The target is the bacterial large ribosomal subunit protein bL21: MFAVIETGGKQVRVHVGDVVKLDTLPGDVGGEIVFDRVLMLGGSEGDAGDDTRVGSPTVDAATVRGSIVEHGRHKKIHIYTYKPRQNSNRKRAGHRQNYTAVKIESIDG

The starting binder is a 126-residue nanobody: QVQLVESGGGPVEAGGSLRLSCAASGRNFSDLDLAWFRQAPGKEREFLSVLVAYRAMYSIADSVKGRFTMSRDPAKITVYLQMNGLKPEDTAVYYCAARSYSDGPDYSSPETYDDWGQGTQVTVSS

The two are predicted to dock like this:
Amino acid sequence: MFAVIETGGKQVRVHVGDVVKLDTLPGDVGGEIVFDRVLMLGGSEGDAGDDTRVGSPTVDAATVRGSIVEHGRHKKIHIYTYKPRQNSNRKRAGHRQNYTAVKIESIDG
Amino acid sequence: QVQLVESGGGPVEAGGSLRLSCAASGRNFSDLDLAWFRQAPGKEREFLSVLVAYRAMYSIADSVKGRFTMSRDPAKITVYLQMNGLKPEDTAVYYCAARSYSDGPDYSSPETYDDWGQGTQVTVSS
């Protein structure tokens, strides 16, 4: 079973057990994250399941739960800038995109 | 300014459940962070959970993980705190708070919230 979630204007396909990297999220490592905009629920690959549900725009009462496993930075060389705090003077040349890695614990719907 | 009104508090027996509501009204930011805090007598305000509305995502404090769940009414700016397995140490005034969207990590600091409700009392008896 998979879900497609919408978060921050992005669509992410997930299965239970996946570790997904998302734009930085609040919370400590070990903290719970819940997504409440689920666009689609589908069966596992290889299953004969026909239990696909497509939202209009979201699947009612569906949620995806996960736990924060890491706050980190991408390895990419291509530089983007996230806005620094007001009291920062650091140069932009060294910035990398920050992420939060979330392990998907359950898909409810 | 955003006006926040909490409701749903009251007495409850240990092990019981309550659902708190926070209705937001007034001129709203297009993407608010809405949070629940509580304050027990003689203690500082404690962060419980936040909705980061732009991201359609909730963060739940580890201290209440598994017992408290945050949700929202998709049609309006109303958020809920479902509290299960209540214990006497959950006795507190529960507050809803709002802030403008921010890229900082300080969602748990009460000082970063611009608007607060008046609070709703939850009293858990053993």
């Amino acid at each position: 079973m998979f879900a497609v979630i919408e978060t921050g204007g992005k669509q992410v396909r997930v299965h239970v057990g996946d570790v997904v990297k998302l734009d930085t999220l609040p919370g400590d490592v070990g903290g719970e994250i819940v997504f409440d905009r689920v666009l689609m629920l589908g069966g596992s690959e290889g299953d004969a399941g026909d239990d696909t549900r497509v939202g209009s725009p979201t699947v009612d009462a569906a949620t995806v739960r996960g736990s924060i496993v890491e706050h980190g930075r991408h390895k990419k060389i291509h530089i983007y800038t996230y806005k620094p705090r007001q009291n920062s003077n650091r140069k932009r040349a060294g910035h990398r995109q920050n992420y939060t890695a979330v392990k998907i614990e359950s898909i409810d719907g | 300014q955003v006006q926040l009104v909490e409701s749903g508090g009251g007495p409850v027996e240990a092990g019981g459940s309550l659902r708190l509501s926070c209705a937001a009204s007034g001129r709203n930011f297009s993407d608010l962070d809405l949070a629940w805090f509580r304050q027990a007598p003689g203690k500082e305000r404690e962060f419980l959970s936040v909705l980061v509305a732009y991201r359609a995502m909730y963060s739940i404090a580890d201290s209440v993980k598994g017992r408290f769940t945050m949700s929202r009414d998709p049609a309006k700016i109303t958020v809920y705190l479902q509290m299960n397995g209540l214990k006497p140490e959950d006795t507190a005034v529960y507050y809803c708070a709002a802030r403008s969207y921010s890229d900082g990590p300080d969602y748990s600091s009460p000082e970063t919230y611009d608007d607060w409700g008046q609070g709703t009392q939850v009293t858990v008896s053993s």

The site consists of the target's strand residues Glu6, Thr7 and Glu32 to Phe35, with loop residues including Gly8, Leu25 to Gly27, Asp36 and Arg37. The binder meets it mainly through CDR2, whose backbone pairs with the target's Val34 and Asp36, while the binder's Met57 lies against the target's Leu25, Pro26, Ile33 and Phe35.

Residues are numbered sequentially along each chain, without an antibody scheme. Every structure and binding effect here is a computed prediction rather than a measurement. Each step mutates the working design, meaning the best so far, and is judged against it.

## Step 1: Y58G

Can you tell me whether Y58G leaves binding better or worse? Far worse, by prediction. The binder's Tyr58, in CDR2, pairs backbones with the target's Val34, rests against Val34 and Asp36, and hydrogen-bonds to Asp36. With glycine, no reliable pose emerges. Removing the side chain probably both sacrifices packing and loosens the paired backbone.

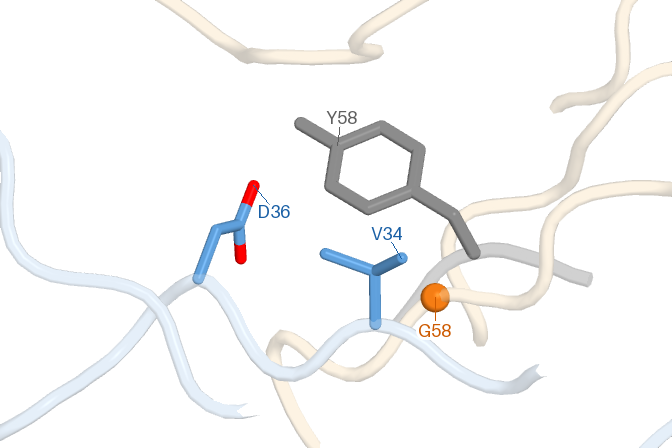
Y58G beside the target's Val34 and Asp36, with the old side chain gray, the new residue orange and the target's residues blue. These views use one predicted model apiece and draw its polar contacts as dashes; the discussion ignores those that don't recur across predictions.

## Step 2: Y58F

Does the Y58F variant show enhanced affinity? Yes, predicted affinity is enhanced, and this becomes the working design. Phenylalanine keeps the backbone pairing and packing but gives up the hydrogen bond to the target's Asp36, so the hydroxyl appears dispensable. The binder's framework Lys65 also gains contact with the target's Gly30 and Gly31.

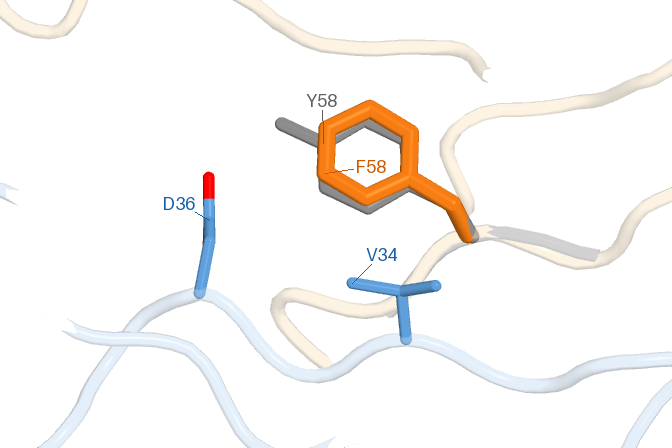
Y58F with the target's Val34 and Asp36.

## Step 3: F58L

Does the nanobody bind better with F58L? No, it is predicted to bind far worse, and Phe58 stays. The ring lies against the target's Val34 and Asp36, whereas the leucine variant cannot be placed with confidence. In its present context the binder may depend on that broad ring, though there are no new contacts to confirm it.

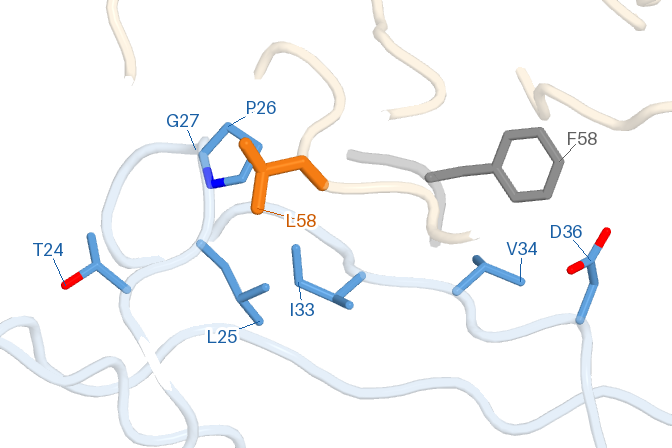
F58L laid onto the earlier design's pose, with target residues including Pro26, Val34 and Asp36.

## Step 4: R55K

If R55K were adopted, would it be worth keeping? Not especially; modelled binding barely changes, and Arg55 remains. This CDR2 arginine hydrogen-bonds to the backbone of the target's Asp23 and Thr24 and touches Asp23 and Leu25. Lysine, also long and positive, loses the Asp23 contacts but keeps the rest, including a bond from its own backbone to the target's Thr7. Asp23 seems to contribute little.

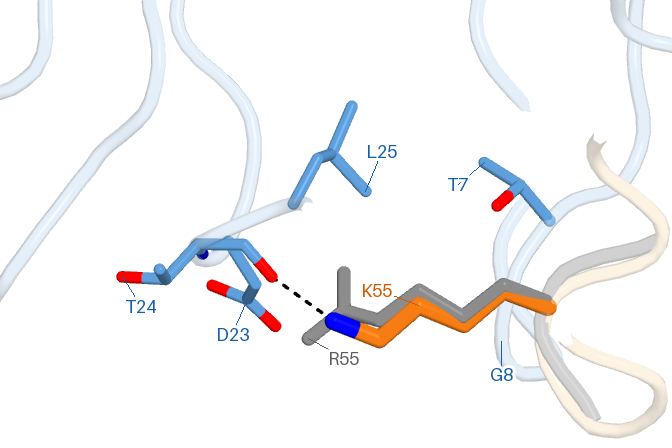
R55K with the target's Thr7, Gly8 and Asp23 to Leu25.

## Step 5: A56R

How does A56R stack up against the working design? Far behind it in predicted binding. The binder's Ala56, in CDR2, pairs backbones with the target's Asp36 and sits against Arg37. The arginine variant finds no convincing pose. Its bulk may obstruct that close approach, and a positive charge beside the target's Arg37 is unlikely to help.

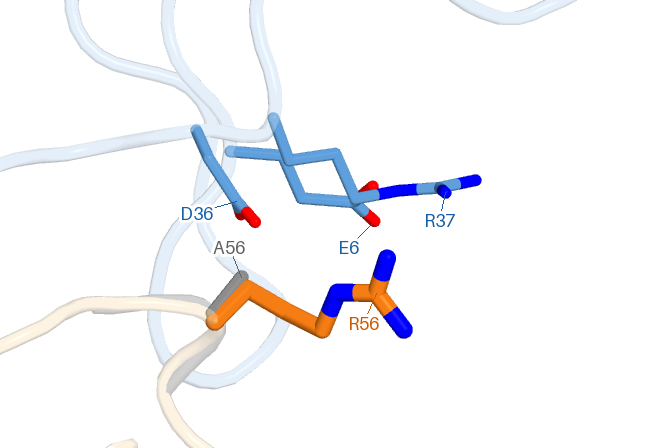
A56R with the target's Glu6, Asp36 and Arg37.

## Step 6: D103G

Does D103G leave binding better or worse? Neither; computed binding looks about equal, and Asp103 is retained. Neither residue at this CDR3 position makes lasting contact with the target, which may explain the indifference. The binder's Lys65 loses its packing against the target's Gly30 and Gly31 at no evident cost.

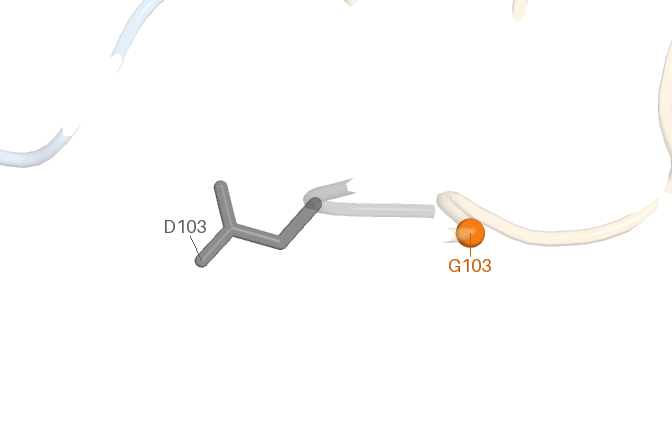
D103G, with the old binder laid onto the new pose and no target residue near enough to draw.

## Step 7: R55L

Does R55L enhance affinity over the working design? Yes, the prediction is for enhanced affinity, and Leu55 is carried forward with Phe58. Leucine keeps the backbone bond to the target's Thr7 but drops arginine's contacts with Asp23, Thr24 and Leu25. The binder's Ser59 also eases off the target's Pro26. These losses do not explain the gain, although a shorter, uncharged side chain may cost less to immobilize and remove from water.

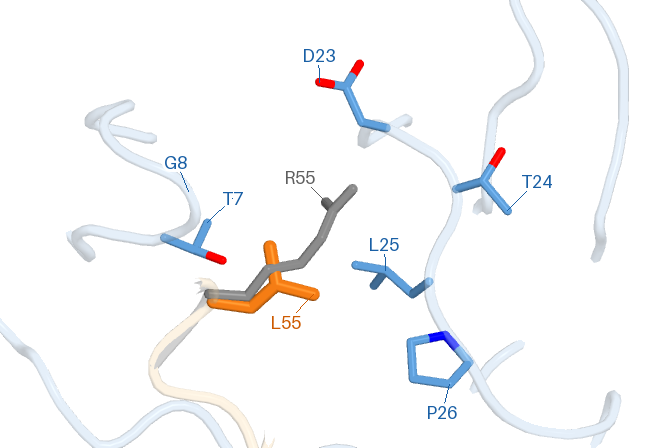
R55L with the target's Thr7, Gly8 and Asp23 to Pro26.

## Step 8: S59G

Does the binder hold the target better with S59G? No, far worse in the model. Ser59, in CDR2, only grazes the target's Pro26, Gly27 and Glu32, and glycine grazes Glu32 and Ile33. The binder's Val50 and Pro105 newly meet the target's Pro26 and Thr24, respectively. The contacts offer no clear cause; glycine may make this stretch too flexible.

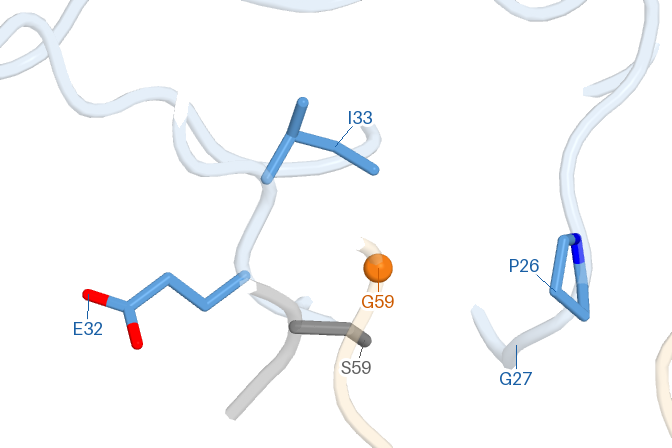
S59G with the target's Pro26, Gly27, Glu32 and Ile33.

## Step 9: S59Y

Would S59Y be worth keeping for binding purposes? No, predicted binding declines with it. Where serine hardly reaches the target, tyrosine presses against its Pro26, Gly27, Gly31, Ile33 and Ile68. More contact need not mean a better fit, and accommodating the ring may strain the neighbouring interface.

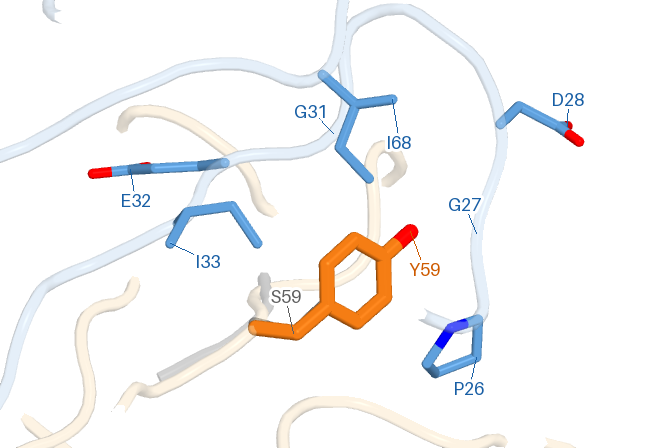
S59Y with target residues including Pro26, Gly27, Gly31, Ile33 and Ile68.

## Step 10: F58L

How does F58L stack up against the working design, which now carries Leu55? Ahead of it in predicted binding, so Leu58 is adopted. Leucine preserves phenylalanine's backbone pairing with the target's Val34 and its packing against Val34 and Asp36. The binder's Leu55 and CDR3 Pro105 gain contact with the target's Pro26. In the framework, Ile60 releases the target's Glu32, and Lys65 loses its bond to the target's Gly30.

The same mutation fares far worse in step 3, and only binder position 55 differs. Perhaps Leu55 allows a shift in seating that suits the smaller residue. A mutation's value can depend on its neighbours.

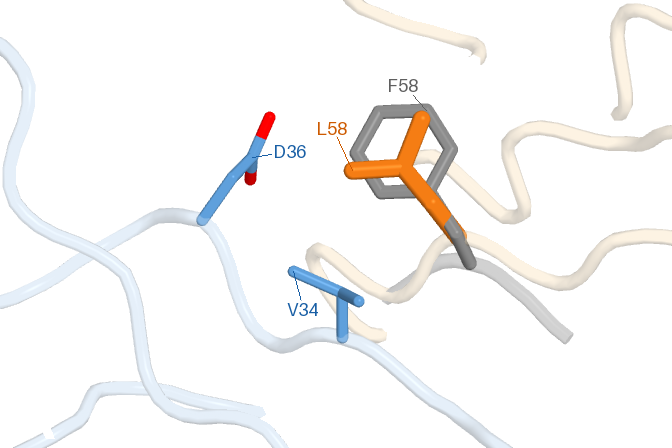
F58L with the target's Val34 and Asp36.

## Step 11: L55I

Can you say whether L55I leaves binding better or worse? It is expected to be far worse. The binder's Leu55 now lies against the target's Leu25 and Pro26 while its backbone bonds to Thr7; isoleucine yields no dependable pose. It branches closer to the backbone than leucine, arginine or lysine, so shape is the likely problem.

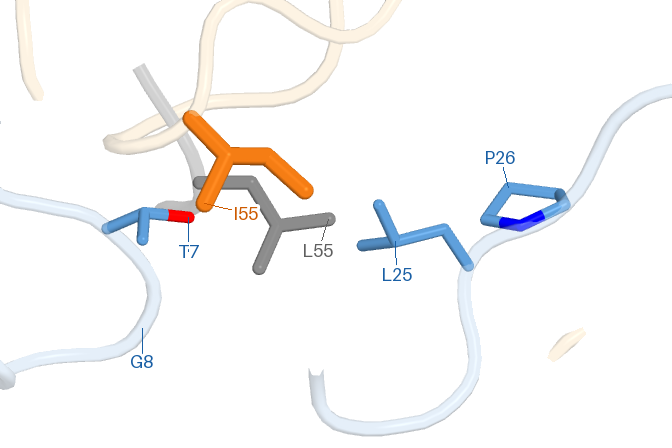
L55I with the target's Thr7, Gly8, Leu25 and Pro26.

## Step 12: L58P

Does the L58P variant show enhanced affinity? No, predicted affinity is greatly diminished. The binder's Leu58 pairs backbones with the target's Val34, and with proline the placement becomes uncertain. Proline lacks an amide hydrogen and restricts the backbone, which probably disrupts that pairing.

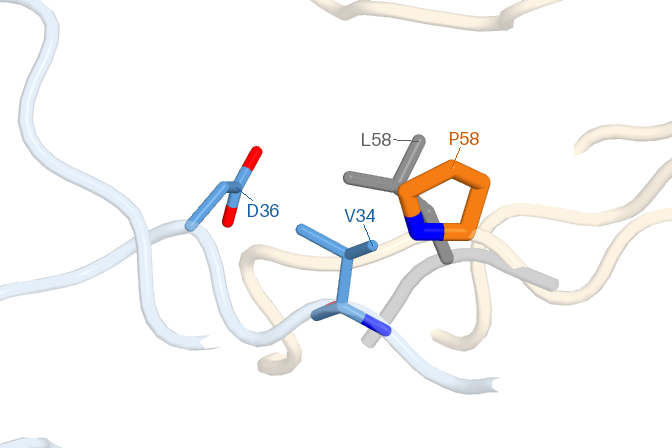
L58P laid onto the earlier design's pose, with the target's Val34 and Asp36.

## Step 13: S59I

Does the nanobody bind better with S59I? No, computed binding is far worse. Serine only brushes the target's Glu32 and Ile33. Isoleucine settles against the target's Pro26 and Ile33, while the binder's Pro105 loses its contact with Pro26. As with tyrosine, added bulk here seems to disturb the fit.

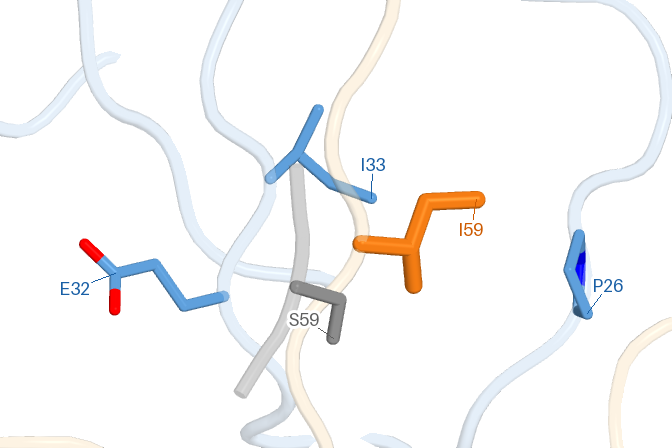
S59I with the target's Pro26, Glu32 and Ile33.

## Step 14: L55Y

If L55Y were adopted, would it be worth keeping? No, modelled binding declines. Tyrosine retains contact with the target's Thr7 and Leu25, reaches Gly8 and hydrogen-bonds to the backbone of Thr24, but lacks leucine's contact with Pro26. The additions apparently do not make up for leucine's fit.

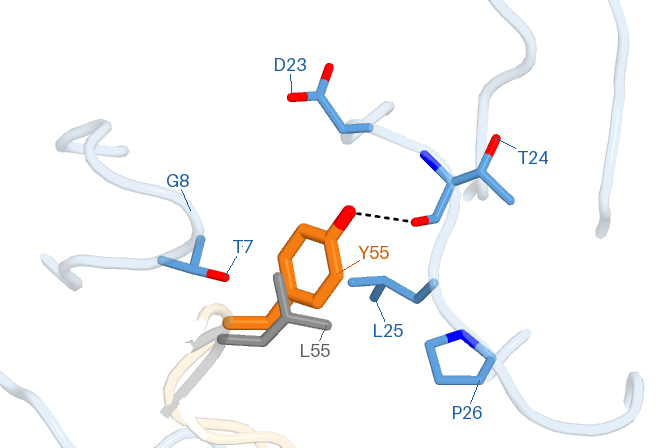
L55Y with the target's Thr7, Gly8 and Asp23 to Pro26.

## Step 15: A56F

How does A56F compare with the working design? It falls far behind in predicted binding. Phenylalanine keeps alanine's contacts with the target's Asp36 and Arg37 and reaches Glu6. At the target's Pro26, the binder's Val52 gains contact and Pro105 loses it. A large nonpolar ring among charged residues may push the binder into a poorer position.

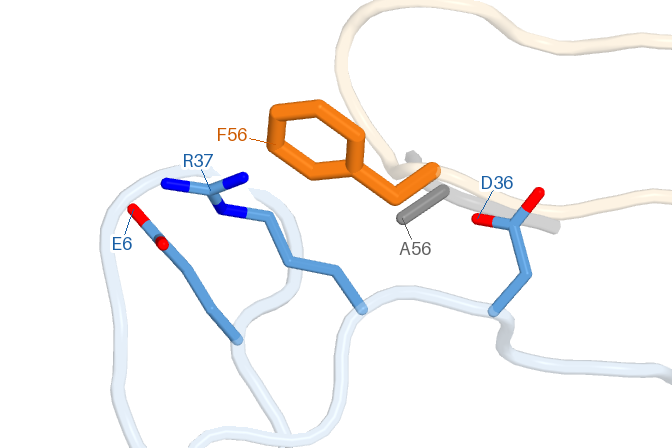
A56F with the target's Glu6, Asp36 and Arg37.

## Step 16: Y54D

Does Y54D leave binding better or worse? Far worse, the prediction says. The binder's Tyr54, in CDR2, covers the target's Gly8 and hydrogen-bonds to its backbone through both main chain and side chain. Aspartate gives no trustworthy pose. Short and charged, it probably cannot replace the ring's reach and flat surface.

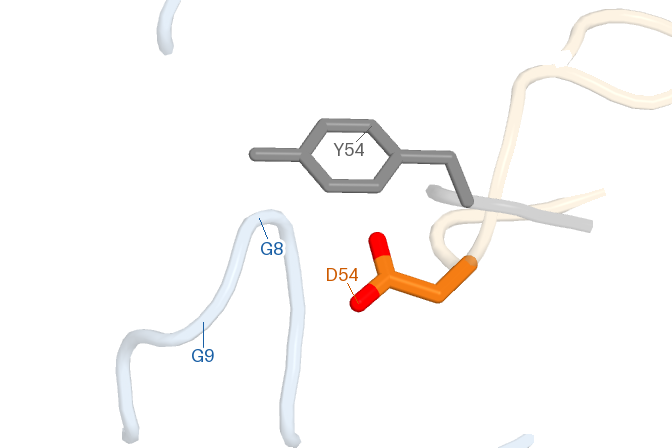
Y54D with the target's Gly8 and Gly9.

## Step 17: A56V

Does A56V enhance affinity? No, expected affinity is sharply diminished. Alanine fits against the target's Asp36 and Arg37, whereas the valine variant has no well-defined pose. Taken with arginine and phenylalanine, this suggests that even modest extra bulk is too much at binder position 56.

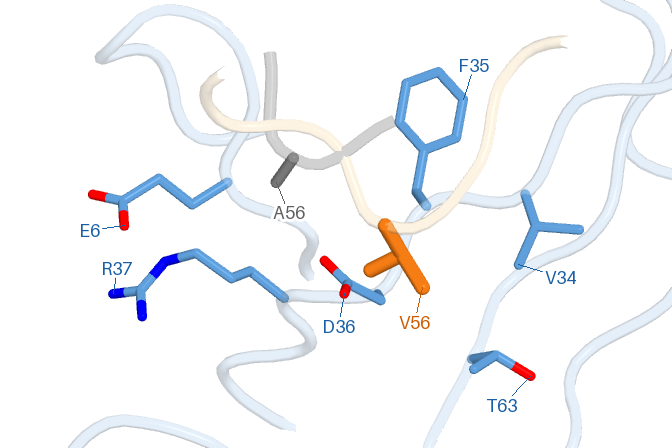
A56V laid onto the earlier design's pose, with target residues including Glu6, Asp36 and Arg37.

## What the predictions favor

The best design overall carries R55L+Y58L relative to the start: QVQLVESGGGPVEAGGSLRLSCAASGRNFSDLDLAWFRQAPGKEREFLSVLVAYLAMLSIADSVKGRFTMSRDPAKITVYLQMNGLKPEDTAVYYCAARSYSDGPDYSSPETYDDWGQGTQVTVSS

It is predicted to bind far better than the starting nanobody, and its interface is modelled with confidence.

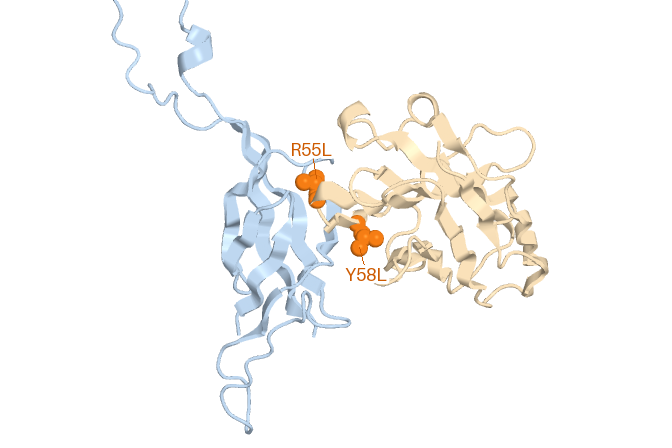
The whole final complex, with the target pale blue, the binder pale orange and the side chains that differ from the start as orange spheres.

The predictions favor an interface carried by binder positions 54 to 58, whose backbone bonds to the target's Thr7, Gly8, Val34 and Asp36. Along that stretch they favor tyrosine at 54 over the target's Gly8, leucine at 55 beside its Leu25 and Pro26, and a small alanine at 56. Position 58 suits a hydrophobic side chain: phenylalanine or, once Leu55 is present, preferably leucine. Serine at 59 beats every replacement tried.

The binder's Met57 covers the target's hydrophobic patch, Pro105 and Tyr107 rest on the target's Pro26, and Lys65 and Arg72 form salt bridges with the target's Glu32 and Asp36, respectively. These binder positions are never mutated, so their importance is inferred from contacts alone.

The predictions disfavor glycine at binder positions 58 and 59, proline at 58, added bulk at 56 or 59, isoleucine or tyrosine at 55, and aspartate at 54. They favor preserving the backbone pairing with well-fitting side chains over simply adding contacts.